The target is mini-ribonuclease 3 from Eubacteriales, or possibly one domain of it: MSNEILSAQEIQKMSALALAHIGDAVFELLVRTELCRNGLSVNGNLHKQTVAKVCAPAQAAFLERIFPHLNEQEEAVYRRGRNAHVHAIPQNATRAQYGKATGLEALFGMLYLSGQKERIAQLYAMGREEETNAV

The starting design was a helical minibinder of 65 residues: DLIEAFERLIEIISGSSDDEEAIEKIEELFEDADNATKAFLLYKALKKGFIDGTQYARFRALLIN

In silico complex, binder last:
Amino acid sequence: MSNEILSAQEIQKMSALALAHIGDAVFELLVRTELCRNGLSVNGNLHKQTVAKVCAPAQAAFLERIFPHLNEQEEAVYRRGRNAHVHAIPQNATRAQYGKATGLEALFGMLYLSGQKERIAQLYAMGREEETNAV
Amino acid sequence: DLIEAFERLIEIISGSSDDEEAIEKIEELFEDADNATKAFLLYKALKKGFIDGTQYARFRALLIN
């Protein structure tokens, strides 16, 4: 495993969009794993349901649910991603939603690169538990 | 660099007046990219909401060989 856990200094040198690039993969893996565990293959379209949960509005809502639980370091990384300069905003999301989505991905990217697997699982469960309570 | 390529892709998509203009510019962007890179970038644009499923299917058909 090439695996080395990056130091806080190494992560700080990465751009916010680079962190978000990693977090995009991390968050999608979590979503796809959950959908497969829930037996989606019987009656669902895994691709379509994955997109519904990783799009910018869905990620923005996820971020809003976990935001009160973030510590100071996590919030700082989230803000770096939220404030990152992007070249365009998708038509189906507001600028605020896209910023929140990018910040969420930067956060998950930082947690992954620093080896904080348990924290990733904890935050993911928090964001998903409130979503399952909605009808 | 995939990060820069994606940022250029979404700039093209958002700045083009129609799908035909976008496709022409994306062909130039993808000139030296392999098919795996093209597929990755188009899927990311789909999941981030820059293109819908109809555009995604069409762009894949026309841009990936």

The site on the target combines helices and loops. The helices contribute Leu17, Ala18 and His21, the acidic residues Asp24, Glu28 and Glu105, and a stretch that includes His47, Val51 and Val54. Beside them lie a loop from His87 to Ala93 and the ring of Tyr98. The starting binder met this surface with its first and third helices and the loop after helix 3. All structures and outcomes here were computed, not measured, with each change in binding reflecting how a structure prediction model rated the variant's interface.

## Step 1: K44E

The first mutation reversed the charge of Lys44, in the binder's third helix, which only grazed the target's His21 and Asp24. The variant ranked lower than the starting design and was dropped. The model could not place it with confidence. A carboxylate here would sit near the target's Asp24 and Glu28, so repulsion is a plausible cause.

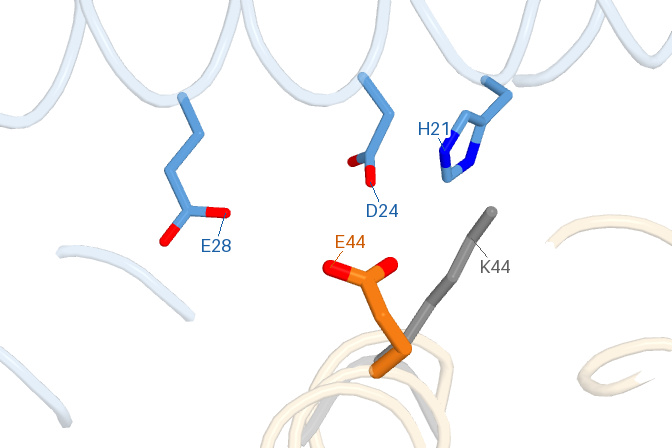
Close-up of K44E, with the old side chain in gray, the new one in orange and the target's His21, Asp24 and Glu28 in blue. The close-ups each come from a single predicted structure, whose polar contacts are dashed; only those that persist from model to model count as bonds in the text.

## Step 2: K48N

The binder's Lys48, also in helix 3, formed salt bridges with the target's Asp24 and Glu105 and a hydrogen bond with its Gln59. Replacing it with asparagine was predicted to impair binding, and no reliable complex emerged. Asparagine is short and neutral, so it could probably neither reach those carboxylates nor offset their charge.

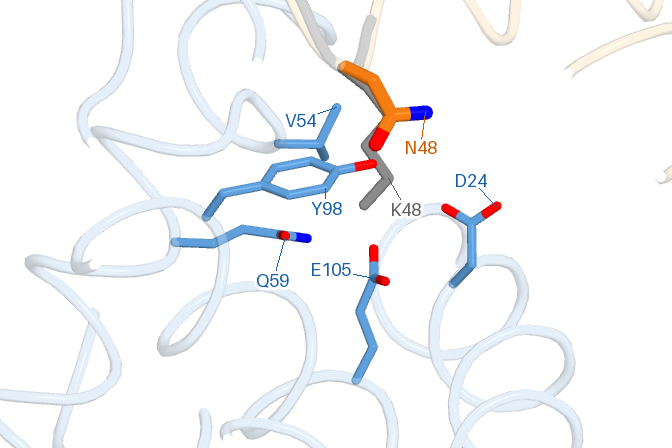
Close-up of K48N with the target's Asp24, Gln59 and Glu105.

## Step 3: K47R and G49V

The binder's Lys47 paired with the target's Asp24 and Glu28 while lying against Val51 and Val54. Gly49, in the binder loop that follows, brushed the target's Pro90, Gln91 and Asn92. Mutating them to arginine and valine gave a large predicted loss, and the binder's position became uncertain. Arginine keeps the charge but has a broader head, while valine adds bulk and restricts the backbone of a turn. Either could have spoiled the fit.

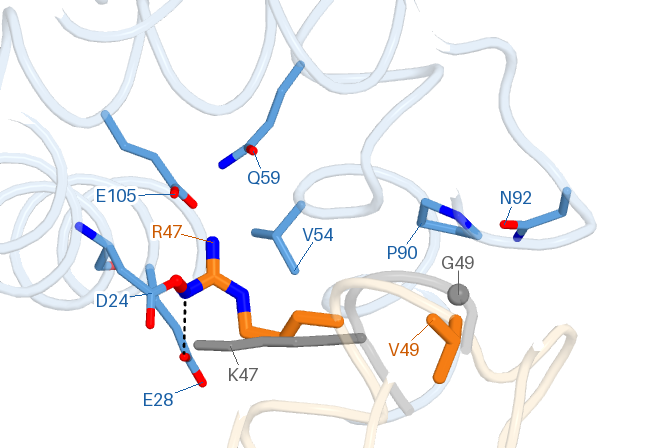
Close-up of K47R and G49V with the target's Asp24, Glu28, Pro90 and Asn92.

## Step 4: E7P

In helix 1, the binder's Glu7 rested against the target's Leu17 and His87 and hydrogen-bonded to the His87 backbone. With proline there, the design ranked about level, and the mutation was not kept.

Pro7 had no lasting contact with the target. The binder's Ile3 left Leu17 and its Tyr43 lost a hydrogen bond to Arg32, but Tyr43 reached Val51, and Ser14 engaged the target's Ala88 and the Ile89 backbone. These shifts may have balanced out, suggesting that the glutamate was dispensable.

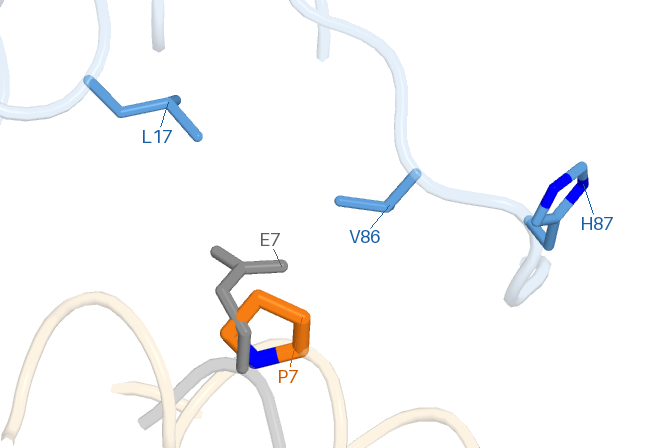
Close-up of E7P with the target's Leu17, Val86 and His87.

## Step 5: K44H

The binder's Lys44, at the fringe of the target's His21 and Asp24, was next changed to histidine. This was expected to reduce affinity, and it left no dependable pose. Histidine is mostly neutral, so the earlier repulsion argument cannot cover both variants. A simpler inference is that the lysine's positive charge helps near this acidic patch even without close contact.

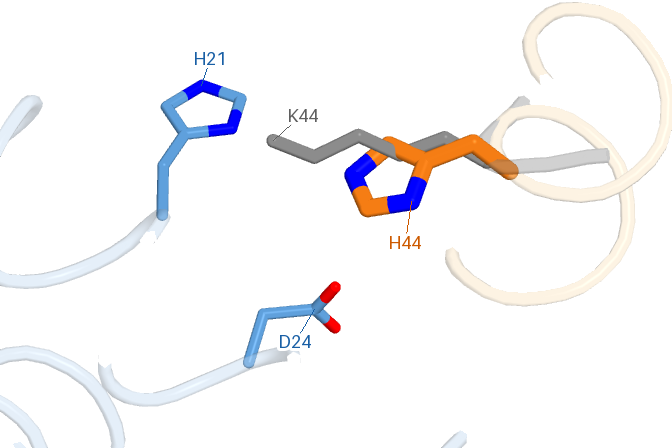
Close-up of K44H with the target's His21 and Asp24.

## Step 6: F50Y

Phe50, in the binder loop after helix 3, nestled among the target's Ala88, Ile89, Pro90 and Tyr98. Tyrosine, which adds only a hydroxyl, was inferior by the score. The complex was too uncertain to read contacts from, but this largely nonpolar niche may lack either room or a partner for that hydroxyl.

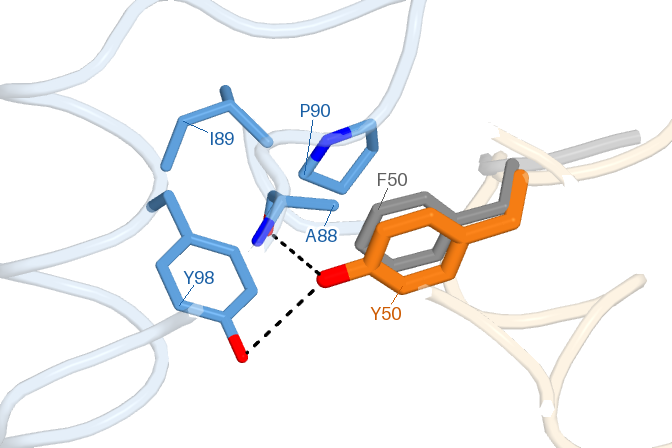
Close-up of F50Y with the target's Ala88, Ile89, Pro90 and Tyr98.

## Step 7: Y43D

From helix 3, the binder's Tyr43 hydrogen-bonded to the target's Glu28 and Arg32 and leaned on Glu28 and His47. Aspartate in its place was predicted to impair binding severely, with no trustworthy placement. The mutation removed a broad ring and a far-reaching hydroxyl and put a negative charge near Glu28, all of which probably hurt.

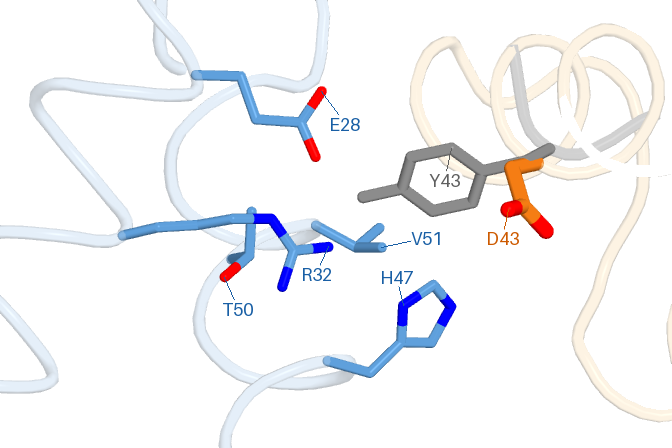
Close-up of Y43D with the target's Glu28, Arg32 and His47.

## Step 8: D32N

Asp32, in a binder loop with no regular target contact, became asparagine. Predicted binding was essentially unchanged, so the starting design stayed. Asn32 was likewise out of contact, which probably made its charge unimportant, although the binder's Leu46 now touched the target's Val51.

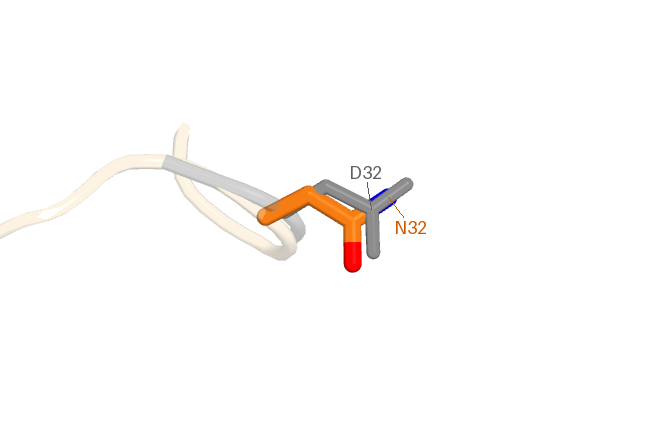
Close-up of D32N, with no target residue near enough to be drawn.

## Step 9: I10A

The binder's Ile10, in helix 1, lay against the target's Ala88. Trimming it to alanine was expected to enhance affinity, and this variant became the best design so far.

Ala10 only just reached Ala88. Elsewhere, the binder's Leu46 packed against the target's Val51 and its Lys48 against Tyr98, while Glu7 lost Leu17 and Lys48 lost its hydrogen bond to Gln59. Perhaps the smaller side chain let the binder settle differently beside the target loop. The Leu46 contact alone is an unlikely explanation, since it had also appeared with D32N.

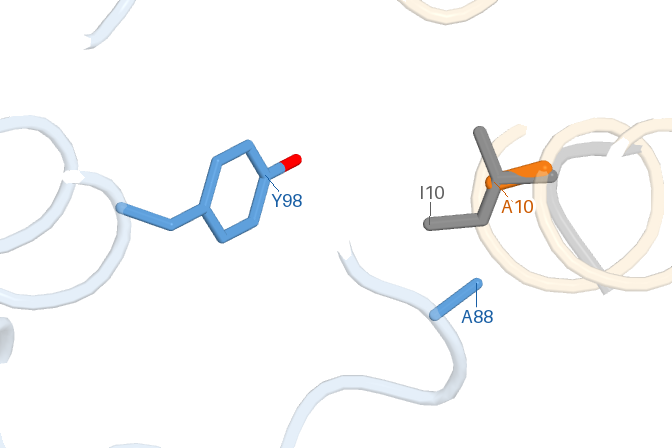
Close-up of I10A with the target's Ala88 and Tyr98.

## Step 10: D52N

On the design now carrying I10A, asparagine replaced Asp52, a binder loop residue that did not engage the target. The ranking hardly moved, and the mutation was set aside. Asn52 found no partner either, so the target seems indifferent to losing this charge.

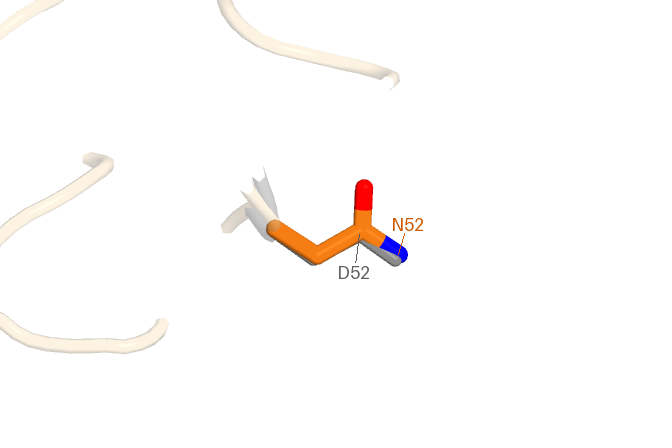
Close-up of D52N, with no target residue within drawing range.

## Step 11: K44E and F50R

This step put glutamate at the binder's Lys44, near the target's His21 and Asp24, and arginine at Phe50, which sat against Ala88, Ile89, Pro90 and Tyr98. The pair ranked far below the best design so far and could not be placed confidently. K44E had already been unfavorable alone, and a charged group in the phenylalanine's nonpolar niche plausibly added to the cost.

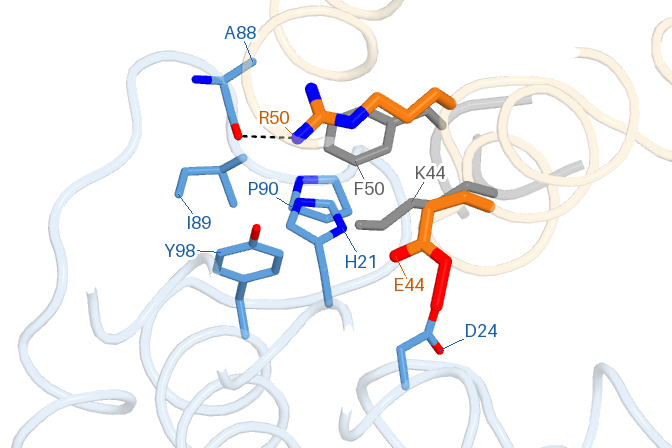
Close-up of F50R and K44E with the target's His21, Asp24, Ala88, Ile89, Pro90 and Tyr98.

## Step 12: L62E

Leu62, in the binder's fourth helix and clear of the target, was mutated to glutamate. There was no real predicted gain or loss, and leucine stayed. Glu62 also remained outside the interface, which likely explains why so different a side chain was tolerated.

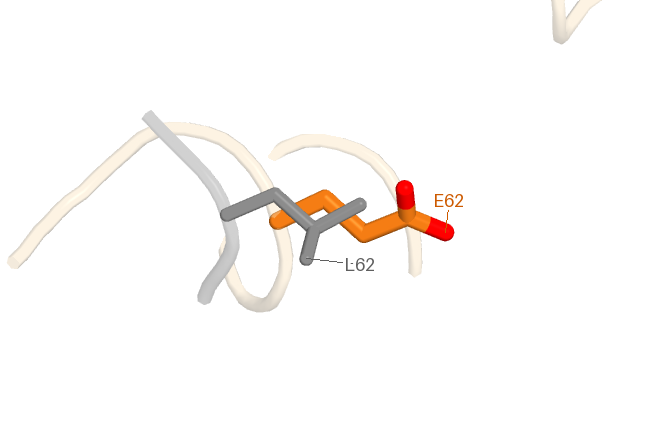
Close-up of L62E, with no target residue close enough to show.

## Step 13: N65Q

The binder's last residue, Asn65, had no persistent target contact and was lengthened to glutamine. The two designs were comparable by the score, and the mutation was not adopted. Gln65 gained no contact, as one might expect of a conservative change at a terminus away from the site.

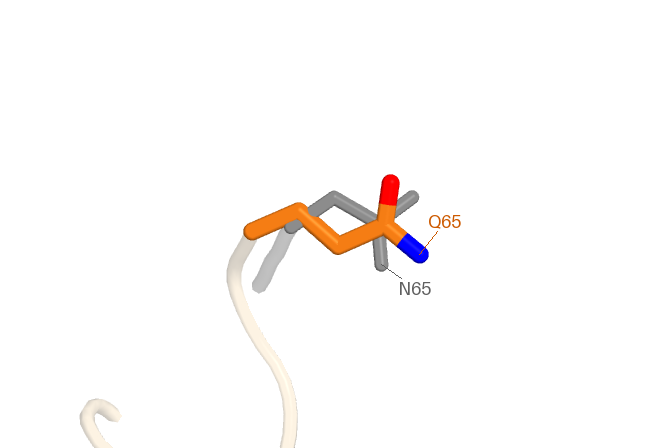
Close-up of N65Q, with no target residue near enough to appear.

## Step 14: E7G and E31R

The binder's Glu7, still touching the target's His87 and bonded to its backbone, became glycine. Glu31, in helix 2 and out of contact, became arginine. Together they were predicted to improve binding, and both joined I10A in the best design so far.

Neither new residue held a target contact, but new hydrogen bonds involved the target's backbone: the binder's Ser14 bonded to Ile89, and the main chains of its Lys47 and Gly49 bonded to Ala56 and Gln91, respectively. Meanwhile its Leu2 and Ile3 left His21, and Tyr43 let go of Arg32. Removing the glutamate may have let the binder shift, or the more positive net charge may have suited the acidic site. Neither mutation was tried alone, so neither can take the credit.

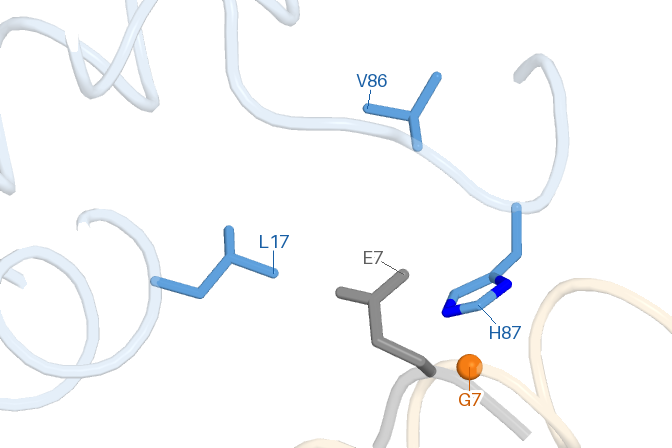
Close-up of E7G with the target's Leu17, Val86 and His87.

## Step 15: L46E

The binder's Leu46, in helix 3, was now packed against the target's Val51. Changing it to glutamate brought a predicted loss, so leucine was retained.

Glu46 lay against the target's His47 and hydrogen-bonded to it. The binder's Glu11 also bonded to His87, and Leu2 and Ile3 returned to His21. However, both Tyr43 and position 46 came off Val51, and the bonds from Ser14 to the target's Ile89 and from Lys47 to its Ala56 disappeared. The new interactions apparently could not repay the lost hydrophobic packing and backbone bonds.

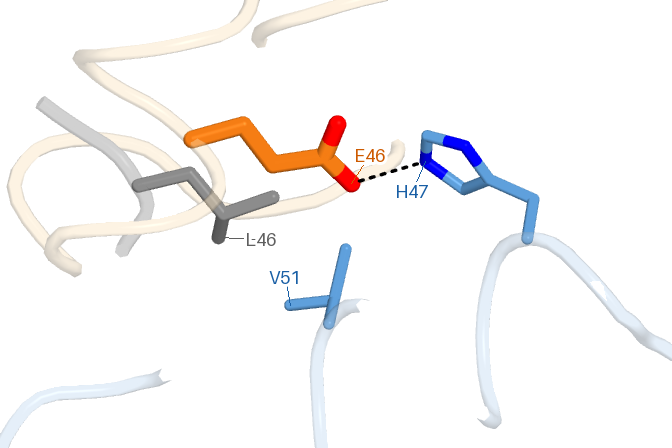
Close-up of L46E with the target's His47 and Val51.

## Step 16: E11Q and F40N

Glutamine replaced the binder's Glu11, which touched the target's His87 from helix 1, and asparagine replaced Phe40, which touched His21 from helix 3. Expected affinity stayed about the same, and neither was carried forward. Gln11 kept the His87 contact, whereas Asn40 lost His21. Unless the mutations offset each other, neither that charge nor that ring contributed much.

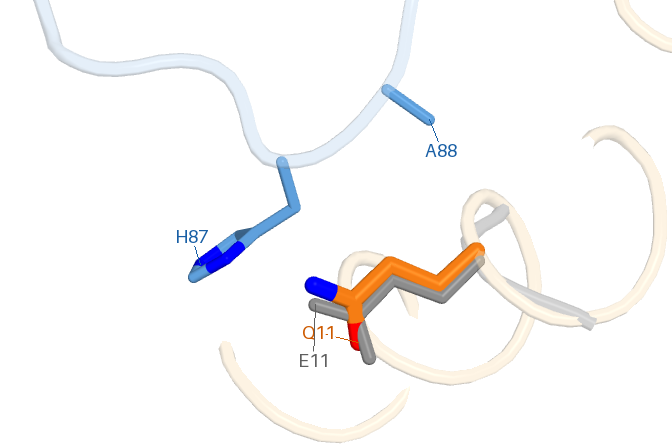
Close-up of E11Q with the target's His87 and Ala88.

## Step 17: L46K and F50Y

The binder's Leu46, on the target's Val51, became lysine, while Phe50, on Ala88, Ile89 and Pro90, became tyrosine. This combination was markedly inferior by the score and yielded no convincing pose. F50Y had been unfavorable alone, and lysine, like glutamate before it, is probably a poor neighbor for valine. How the loss divides between them is unknown.

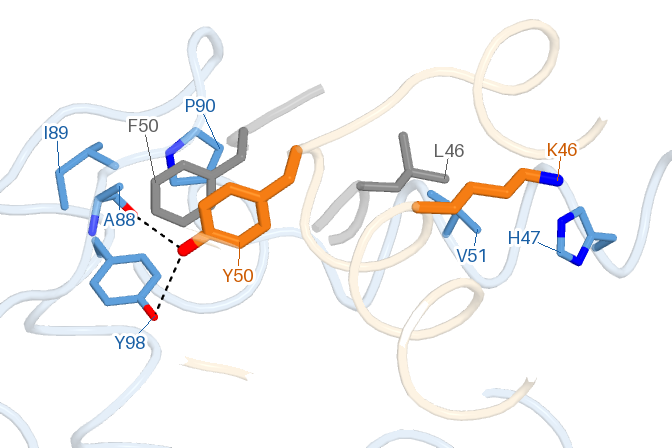
Close-up of F50Y and L46K with the target's Val51, Ala88, Ile89 and Pro90.

## Step 18: G53E

Gly53, at the start of the binder's fourth helix, had no steady partner on the target. With glutamate there the design ranked higher and became the best design so far.

Glu53 hydrogen-bonded to the target's His47, and the binder's Leu2 regained His21. Glu46 had reached the same His47, but from position 53 the bond came without sacrificing the packing on Val51, which probably accounts for the difference. Glutamate may also stabilize the start of a helix better than glycine does.

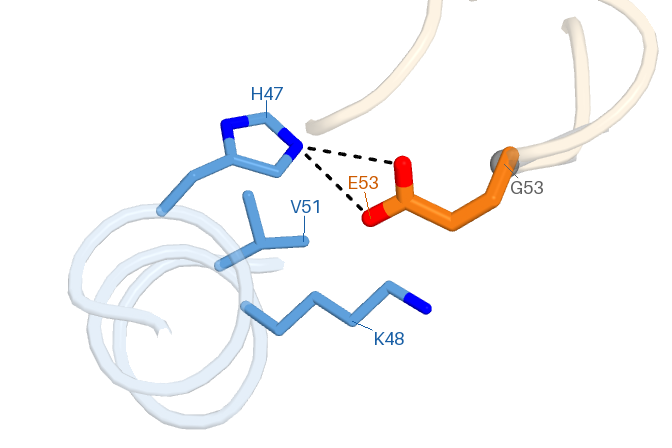
Close-up of G53E with the target's His47, Lys48 and Val51.

## Step 19: E11M and K47R

The binder's Glu11, against the target's His87, became methionine, and its Lys47 became arginine. That lysine had formed salt bridges with the target's Asp24 and Glu28, packed on Val54 and bonded backbone to backbone with Ala56. The pair was expected to reduce affinity sharply, left the pose unresolved and was discarded. K47R featured in both this loss and that of step 3, suggesting that arginine fits poorly among these partners, but it was never tested alone.

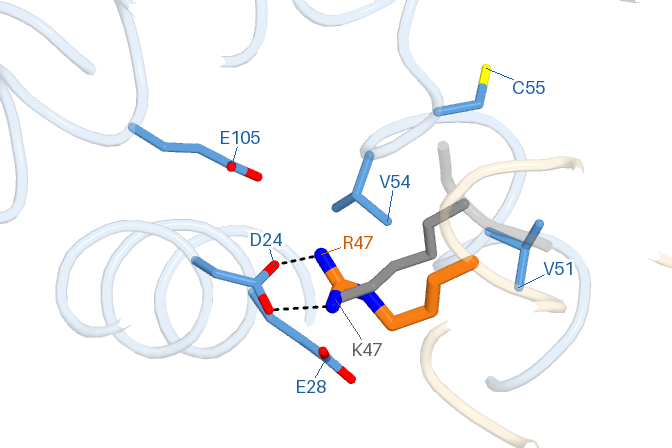
Close-up of K47R with the target's Asp24, Glu28, Val54 and Glu105.

## The final design

The best design overall carried E7G, I10A, E31R and G53E. It ranked far above the start, and its interface was predicted with confidence.

Its sequence was: DLIEAFGRLAEIISGSSDDEEAIEKIEELFRDADNATKAFLLYKALKKGFIDETQYARFRALLIN

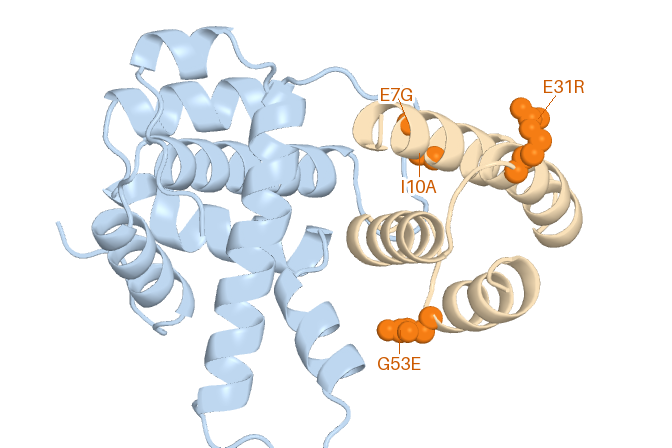
The whole final complex, with the target in pale blue, the binder in pale orange and the side chains that differ from the start as orange spheres.

## What this target wants

The predictions favor an interface carried by the binder's third helix and the loop after it. They favor lysines at 47 and 48, facing the target's Asp24, Glu28 and Glu105, with another nearby at 44. Tyrosine suits position 43, where it can bond to Glu28 and pack against His47 and Val51, and a hydrophobic side chain such as leucine suits 46. In the loop, phenylalanine at 50 fits the niche formed by the target's Ala88, Ile89, Pro90 and Tyr98, while the backbone of Gly49 bonds to Gln91 and Asn92.

Around this core, the predictions favor alanine over isoleucine at binder position 10, glutamate at 53 to reach the target's His47, and Gly7 with Arg31 as a pair. Binder positions 32, 52, 62 and 65 tolerated the mutations tried.

The changes to avoid, by the same predictions, are removing the positive charge at 44 or 48, putting aspartate at 43 or a charge at 46, and making position 50 more polar. Arginine at 47 and valine at 49 are also suspect, though each was seen only alongside another mutation.